The starting design was a nanobody of 115 residues, modelled against a TfoX-like protein from Roseobacteraceae. All the structures and binding effects described here were predicted by computation, and none was measured.

Target sequence: MALGDSDIAFALELFEPLGDLTTRRMFGGMAIYHQGVIFALLRSDATLLLKAEGDFRARLEADGWDRWTHTRKNGTETSMPYYIIPSEVLDDPESASDLARASLDSR

Starting nanobody: QVQLQESGGGLVQAGGSLRLSCAVSGITFSSAIMYWYRQAPGKQRELVAIILRYGTTVYADSAKGRFTISRDNTKNTVYLQMDNLKPEDTAVYYCNAEEGRVQYWGQGTQVTVSS

Co-folded model of the target and the binder:
Amino acid sequence: MALGDSDIAFALELFEPLGDLTTRRMFGGMAIYHQGVIFALLRSDATLLLKAEGDFRARLEADGWDRWTHTRKNGTETSMPYYIIPSEVLDDPESASDLARASLDSR
Amino acid sequence: QVQLQESGGGLVQAGGSLRLSCAVSGITFSSAIMYWYRQAPGKQRELVAIILRYGTTVYADSAKGRFTISRDNTKNTVYLQMDNLKPEDTAVYYCNAEEGRVQYWGQGTQVTVSS
């Protein structure tokens, strides 16, 4: 499925309270930045992911967030430092913005 | 009844500028996401720019650095400032408003850039 303009708009609207958002298109998807620092990724299937490192990463995993994995041609999986944003967070822009700030602070 | 009326198109020499306007009525403009699209003859309609309710913008690569989308919620109007125009910018330009996941289209305004 190709990433639609409305999908892009909804993803950015979720984080609009942060301000200073910029984007970069990546093959089929879109990376989202705050003040030049990447914190989120919108995949081509419209799945929205939050970048997490350090202690923040550990907290997301303890909270049961699914980490993005990629299966290589040889069958092995490569884990990416991006976590699928749960639907309850997508329905709560204040929570989403707080978590985006935590992602940015973990860098 | 929702109405989107584009204006500001016309003939301009390469290197010139135009400002498109789209006046919107029949919806709550301040809650709408506004888009500009364009369609050249024989080509698919393509995104030019998006502006969100509070001013966040997204630009297609072809528009970055030359085009600026803006909005004036007091006039229920979205704008597209087009600078350093090139013949390949020749197209019908459409505004689109999205409110409540419903999209509304204008009739379009022709922009023609001569060399």
């Amino acid at each position: 499925m190709a990433l639609g303009d409305s999908d892009i708009a909804f993803a950015l609207e979720l984080f609009e309270p942060l301000g200073d958002l910029t984007t970069r298109r990546m093959f089929g998807g879109m990376a989202i930045y705050h003040q030049g620092v990447i914190f989120a990724l919108l995949r081509s299937d419209a799945t929205l992911l939050l970048k997490a490192e350090g202690d923040f990463r550990a907290r997301l995993e303890a909270d049961g967030w699914d980490r993005w994995t990629h299966t290589r041609k040889n069958g092995t999986e490569t884990s990416m430092p991006y976590y699928i944003i749960p639907s309850e967070v997508l329905d709560d822009p204040e929570s989403a913005s707080d978590l985006a700030r935590a992602s940015l602070d973990s860098r | 009844q929702v109405q989107l009326q584009e204006s500001g198109g016309g003939l301009v020499q390469a290197g010139g500028s135009l400002r498109l306007s789209c006046a919107v009525s029949g919806i709550t403009f301040s809650s709408a996401i506004m888009y500009w699209y364009r369609q050249a003859p024989g080509k698919q309609r393509e995104l030019v720019a998006i502006i969100l309710r509070y001013g966040t913008t997204v630009y297609a690569d072809s528009a970055k650095g030359r085009f600026t989308i803006s909005r004036d919620n007091t006039k229920n109007t979205v704008y597209l400032q087009m600078d350093n125009l090139k013949p390949e910018d020749t197209a019908v330009y459409y505004c689109n408003a999205e409110e409540g996941r419903v999209q509304y289209w204008g009739q379009g305004t022709q922009v023609t850039v001569s060399s």

Residues are numbered sequentially along each chain, without an antibody numbering scheme. The nanobody lay along an acidic, helical stretch of the target. At one end, its Tyr35, Tyr37 and Leu47 gathered around target Asp5, with Tyr37 forming a hydrogen bond, while Glu98 of CDR3 bonded to target Ser6. In the middle, the binder's Ile33 and Leu52 rested on the helix. Farther along, CDR2 residues 53 to 56 met target Glu13 and Glu16.

Each design was made from, and compared with, the best one so far, called the template. Mutated residues always belong to the binder.

## Design 1: positions 50 and 52

Serine in place of Ile50 came with valine in place of Leu52. Ile50 had grazed target Asp5, whereas Leu52 had covered Ala9, Leu12, Glu13 and Glu16. Predicted affinity stood far below that of the template, and no reliable pose emerged. Both mutations removed nonpolar bulk, probably loosening the fit, but their effects could not be separated.

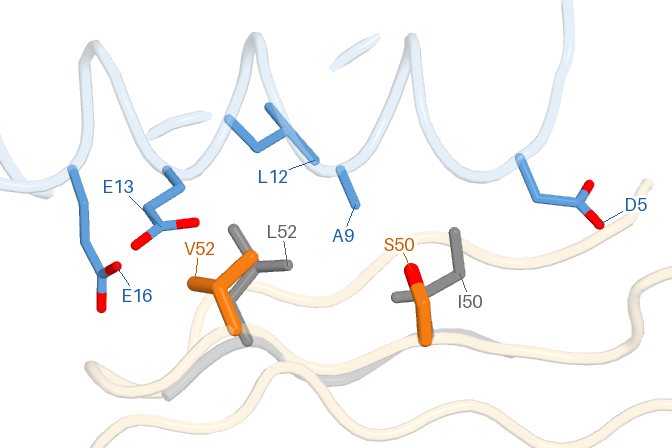
Ser50 and Val52 near target Asp5, Ala9, Leu12, Glu13 and Glu16, with old side chains gray, new ones orange and target residues blue. In every panel, a dashed line is a polar contact in that particular model; the text counts only contacts that most of the models share.

## Design 2: position 98

Proline went in place of Glu98, which had hydrogen-bonded to target Ser6. In simulations, this variant was predicted to bind less favorably than the template, and its placement was uncertain. Proline's side chain cannot form that bond, and its ring may also have strained CDR3.

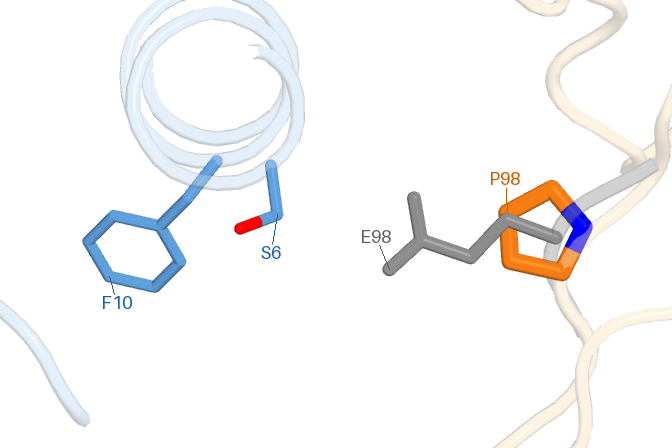
Proline in place of Glu98, with target Ser6 and Phe10.

## Design 3: position 54

Methionine was put in place of Tyr54, which had lain against target Glu16 and bonded to it through the backbone. This binder was predicted to outbind the template and replaced it. Met54 kept the same contacts, so they did not explain the gain. A flexible nonpolar chain may simply have settled more easily than a rigid ring.

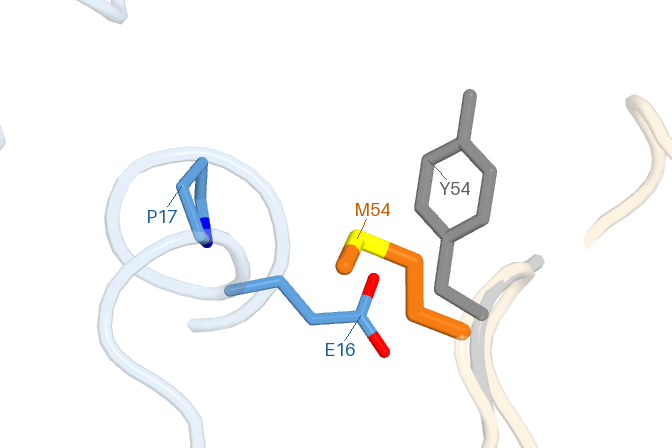
Methionine in place of Tyr54, with target Glu16 and Pro17.

## Design 4: positions 52 and 54

Valine in place of Leu52 was paired with phenylalanine in place of Met54. The leucine had spanned the middle of the target helix, and the methionine had touched Glu16. Computed affinity fell far below the template's, with no dependable pose. Both designs containing Val52 had now fared badly, suggesting that valine was too short, although neither tested it alone.

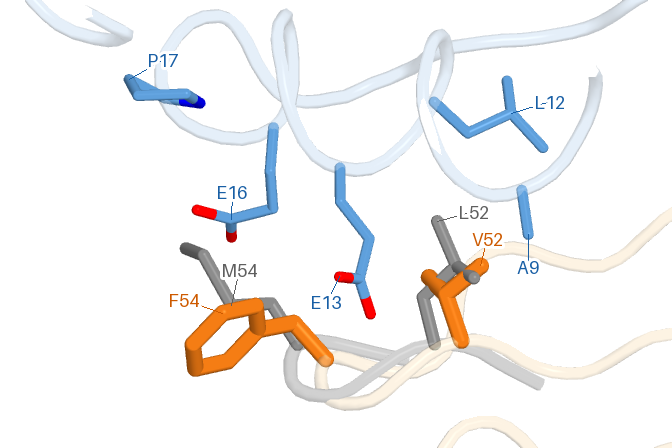
Val52 and Phe54, with target Ala9, Leu12, Glu13, Glu16 and Pro17.

## Design 5: position 53

Lysine went in place of Arg53, which had formed a salt bridge with target Glu13. The modelled variant bound more favorably and became the template. Yet Lys53 only brushed Glu13 and Glu16, so the contacts left the improvement unexplained. That salt bridge appeared dispensable, though lysine still supplied positive charge near an acidic surface.

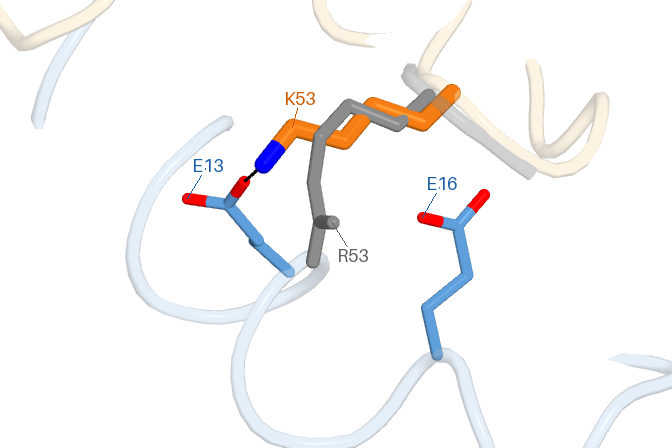
Lysine in place of Arg53, with target Glu13 and Glu16.

## Design 6: positions 50 and 98

This design had valine in place of Ile50 and glutamine in place of Glu98. In the template, Ile50 lightly touched target Asp5 and Ile8, and Glu98 just reached Ser6. The binder was predicted to underperform the template by a wide margin and could not be placed reliably. Such faint contacts hardly accounted for the loss. Either residue may have helped to shape the nanobody's binding face.

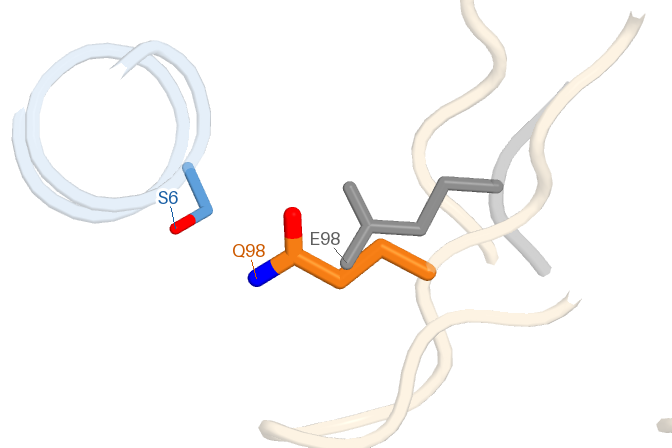
Glutamine in place of Glu98, with target Ser6.

## Design 7: position 54

Asparagine went in place of Met54, which by now rested on target Pro17 as well as Glu16. Predicted affinity dropped far below the template's, and the pose was unresolved. A short, polar side chain probably could not cover the proline ring and the glutamate's carbon chain as methionine had.

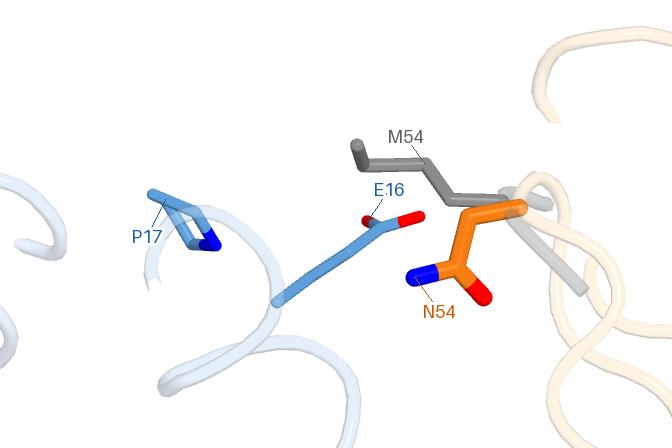
Asparagine in place of Met54, with target Glu16 and Pro17.

## Design 8: positions 54 and 56

Arginine was put in place of both Met54 and Thr56. The methionine had lain over target Glu16 and Pro17, and the threonine had held Glu16 through backbone and side-chain hydrogen bonds. In simulations of the complex, the variant was predicted to bind less favorably than the template.

Arg56 formed a salt bridge with Glu16, touched Leu12 and Leu21, and bonded to the Leu21 backbone. Lys53 drew closer to Glu13. However, Arg54 made only glancing contact, Leu52 left Glu16, and the backbone bonds from positions 54 and 56 disappeared. The new contacts apparently did not repay the loosened grip on Glu16.

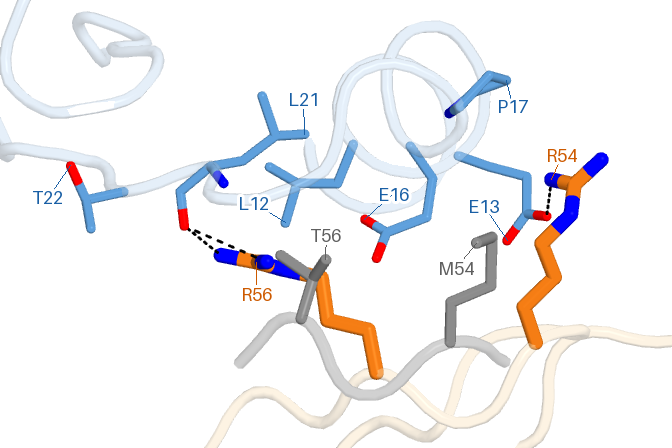
Arg54 and Arg56, with target Leu12, Glu13, Glu16, Pro17 and Leu21.

## Design 9: positions 33 and 58

Arginine in place of Ile33 came with leucine in place of Val58. The old residues had touched target Ala9 and Ile8, respectively. This binder was predicted to outbind the template, and both mutations were carried forward.

Arg33 kept Ala9, extended to Phe10 and formed a salt bridge with Glu13, against which Lys53 now also rested. Leu58 reached Met30 on a target strand. Charge pairing and the new nonpolar contact were both plausible sources of the gain.

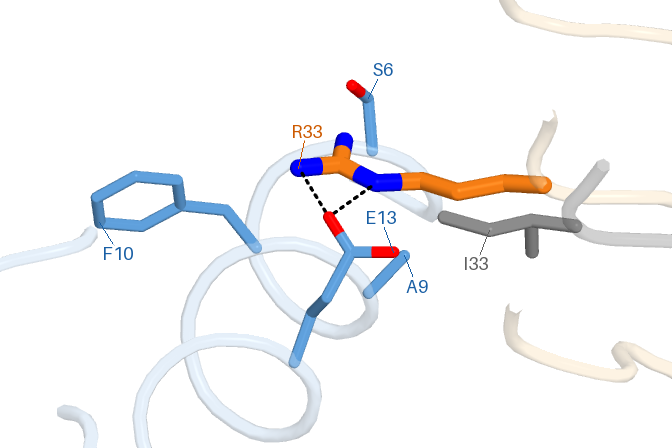
Arginine in place of Ile33, with target Ser6, Ala9, Phe10 and Glu13.

## Design 10: positions 35 and 54

Leucine went in place of Tyr35, which had leaned on target Asp5, and tyrosine in place of Met54, which had covered Glu16 and Pro17. Computed affinity stood far below the template's, without a trustworthy pose. Tyr54 had supported a pose in the starting design, so suspicion fell mainly on losing the ring at 35, though the reversal at 54 probably contributed.

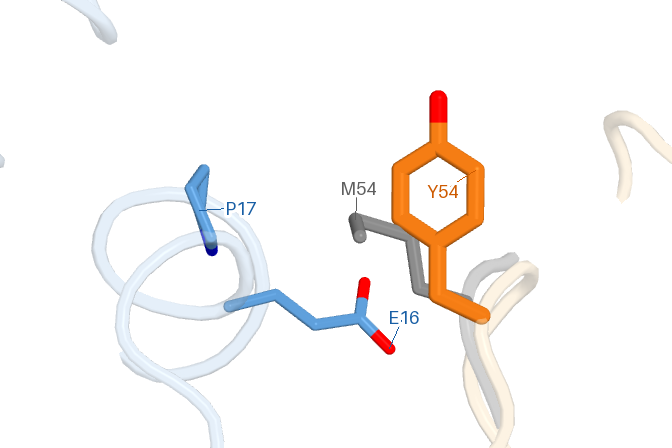
Tyrosine in place of Met54, with target Glu16 and Pro17.

## Design 11: position 33

Glutamate was put in place of Arg33, which had touched target Ala9 and Phe10 and paired with Glu13. The modelled variant bound far less favorably than the template and found no convincing position. Reversing the charge probably turned attraction to Glu13 into repulsion, which would explain why neutral isoleucine had been tolerated here.

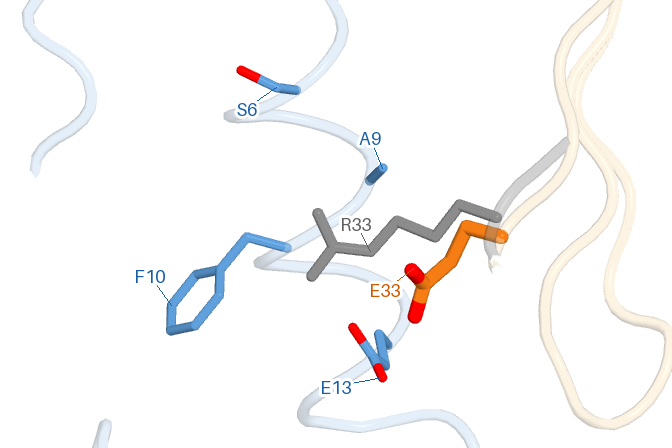
Glutamate in place of Arg33, with target Ser6, Ala9, Phe10 and Glu13.

## Design 12: positions 33 and 55

Lysine in place of Arg33 was combined with asparagine in place of Gly55. The arginine had reached target Ala9, Phe10 and Glu13, while the glycine's backbone had bonded to Glu16. This binder was predicted to outbind the template and took its place.

Lys33 gave up Phe10 but retained Ala9 and the salt bridge. Asn55 preserved the backbone bond, and Tyr35 gained contact with Ala9. The helix may have seated more snugly, but neither mutation could be credited alone.

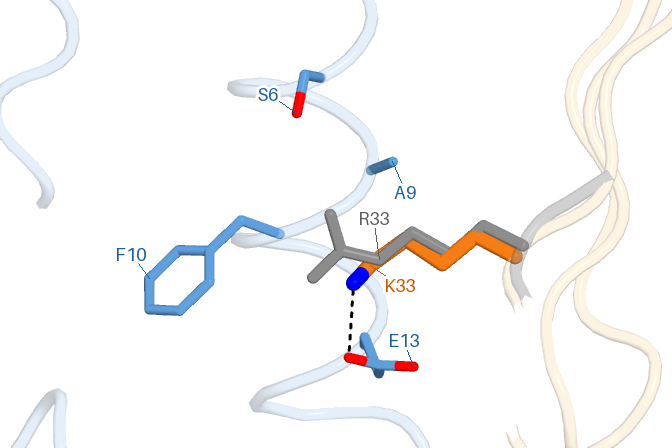
Lysine in place of Arg33, with target Ser6, Ala9, Phe10 and Glu13.

## Design 13: positions 53 and 54

Arginine went in place of Lys53, which had rested on target Glu13, and in place of Met54, which had covered Glu16 and Pro17. Predicted affinity stood below the template's. Arg53 regained its salt bridge, while Arg54 held Glu16 but lost Pro17. As in design 8, an added salt bridge did not ensure a gain, and the lost nonpolar contact may have mattered more.

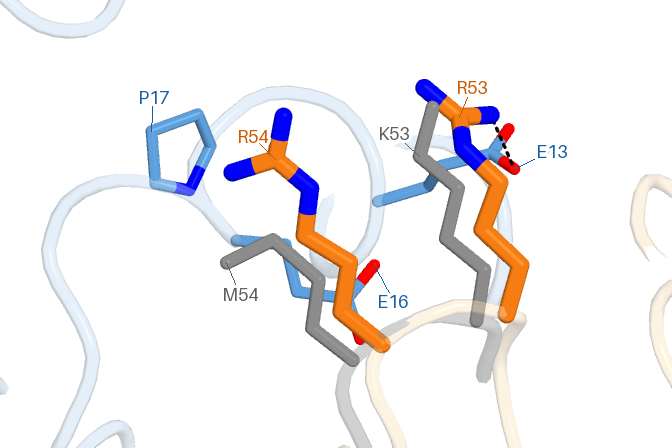
Arg53 and Arg54, with target Glu13, Glu16 and Pro17.

## Design 14: position 52

Phenylalanine was put in place of Leu52, which had fitted among target Ala9, Leu12, Glu13 and Glu16. In simulations, the variant was predicted to bind far less favorably than the template, with no settled pose. The ring was probably too bulky, and together with the valine designs it suggested that shape mattered as much as hydrophobicity.

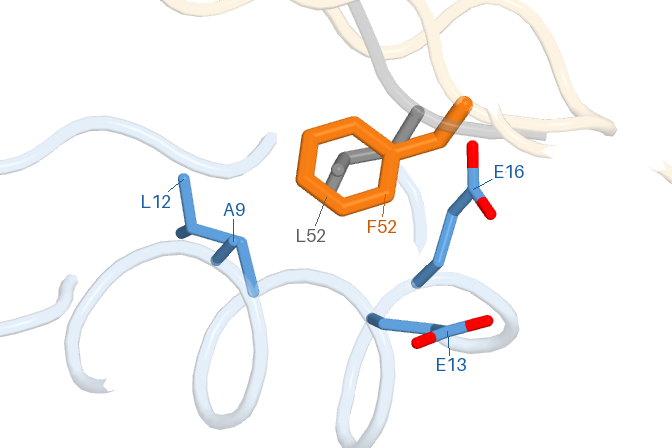
Phenylalanine in place of Leu52, with target Ala9, Leu12, Glu13 and Glu16.

## Design 15: positions 35 and 54

Alanine in place of Tyr35 came with valine in place of Met54. The tyrosine had touched target Asp5 and Ala9, and the methionine Glu16 and Pro17. The binder was predicted to underperform the template severely, and its docking was uncertain. Shortening both side chains probably left gaps toward both ends of the interface, although the blame could not be divided.

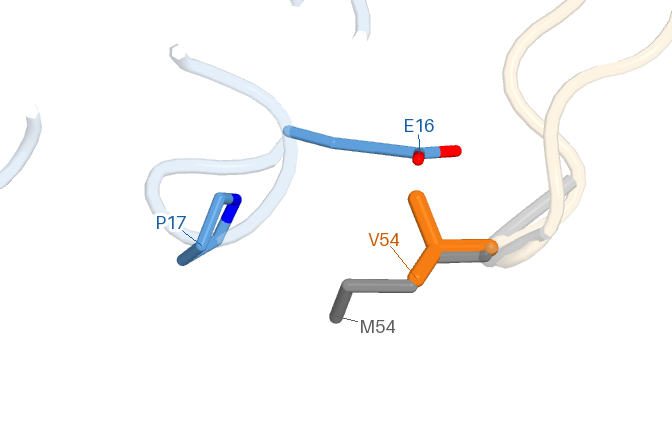
Valine in place of Met54, overlaid on the template's pose, with target Glu16 and Pro17.

## Design 16: position 56

Arginine went in place of Thr56, which had nestled against target Glu16 and hydrogen-bonded to it. Computed affinity fell far below the template's, and no reliable pose emerged. Arg56 had found a salt bridge in the different setting of design 8, but that design had also lost ground. Threonine's compact hydroxyl group seemed to suit Glu16 better than a long, charged chain.

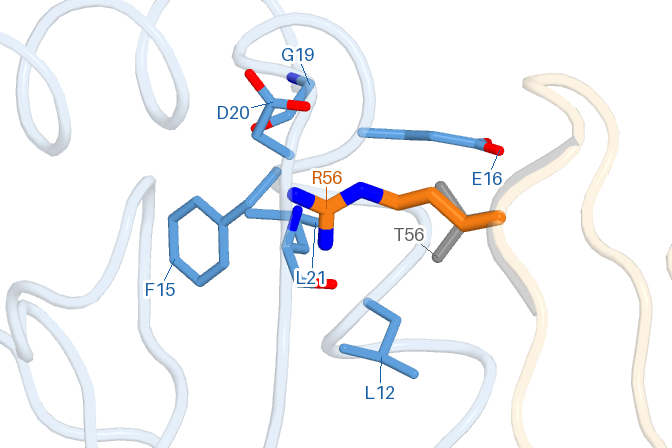
Arginine in place of Thr56, overlaid on the template's pose, with target Leu12, Phe15, Glu16 and Leu21.

## Design 17: position 35

Asparagine was put in place of Tyr35, which had rested on target Asp5 and Ala9. The modelled variant bound far less favorably than the template.

Asn35 made no lasting contact, and Lys33 lost both Ala9 and Glu13, including its salt bridge. Thr56 picked up target Leu12 and Leu58 picked up Ile8, while the binder's Lys64 came near the like-charged target Arg25. The tyrosine ring probably helped hold the whole interface in register, consistent with the leucine and alanine designs.

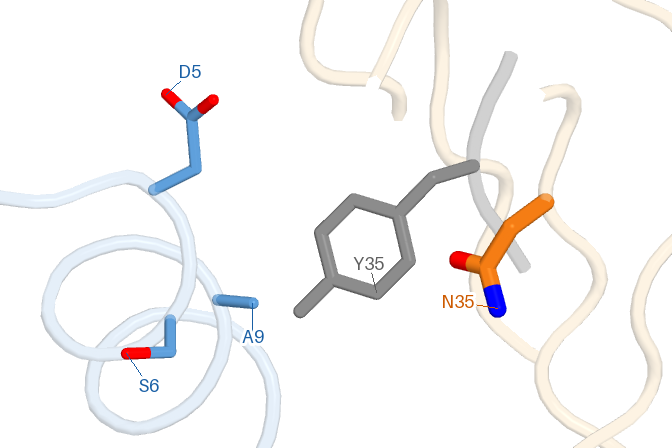
Asparagine in place of Tyr35, with target Asp5, Ser6 and Ala9.

## Design 18: position 52

Glycine went in place of Leu52, the binder's contact with target Ala9, Leu12, Glu13 and Glu16. This binder was predicted to underperform the template greatly and lacked a credible pose. Removing the side chain presumably left a central cavity and made CDR2 more flexible.

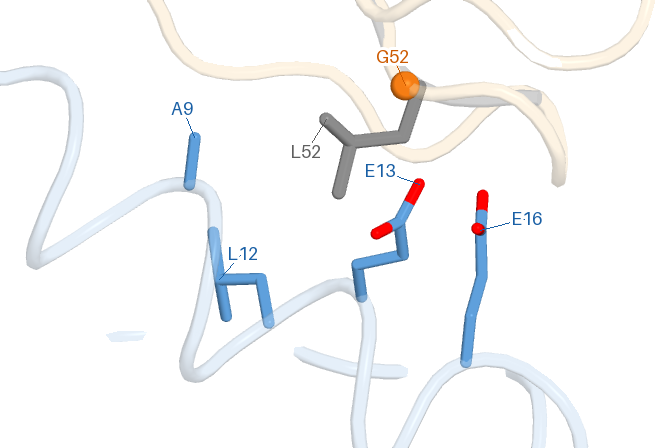
Glycine in place of Leu52, overlaid on the template's pose, with target Ala9, Leu12, Glu13 and Glu16.

## The final design and the target's preferences

Design 12 was the best overall. It carried Lys33, Lys53, Met54, Asn55 and Leu58, and was predicted to bind far better than the starting nanobody, with a confidently modelled interface.

Final sequence: QVQLQESGGGLVQAGGSLRLSCAVSGITFSSAKMYWYRQAPGKQRELVAIILKMNTTLYADSAKGRFTISRDNTKNTVYLQMDNLKPEDTAVYYCNAEEGRVQYWGQGTQVTVSS

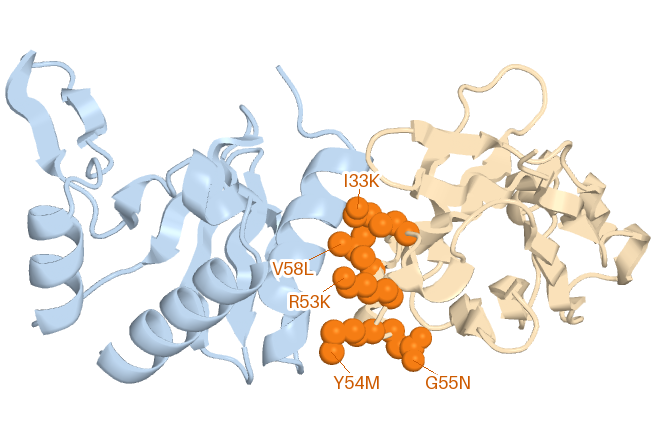
The whole final complex, with the target pale blue, the binder pale orange and the side chains that differ from the start as orange spheres.

The predictions favored close-fitting side chains along the target helix, above all leucine at binder position 52 and tyrosine at 35. Tyr37 and Leu47, never varied, completed the contact with target Asp5. Target Glu13 was best served by a positive residue at 33 and lysine at 53. Target Glu16 was held by the backbone of residues 54 to 56 and the hydroxyl of Thr56, with flexible, nonpolar Met54 extending onto Pro17. Leu58 covered target Leu12 and Met30, although neither it nor Asn55 was tested alone.

The predictions also favored keeping Glu98 beside target Ser6 and, less certainly, Ile50. They weighed against a negative charge at 33, a smaller residue at 35, any tested change of size at 52, and a short polar residue at 54. Despite the acidic surface, they also disfavored arginine at 53, 54 or 56: positive charge appeared useful only where it preserved the packing and hydrogen bonds around it.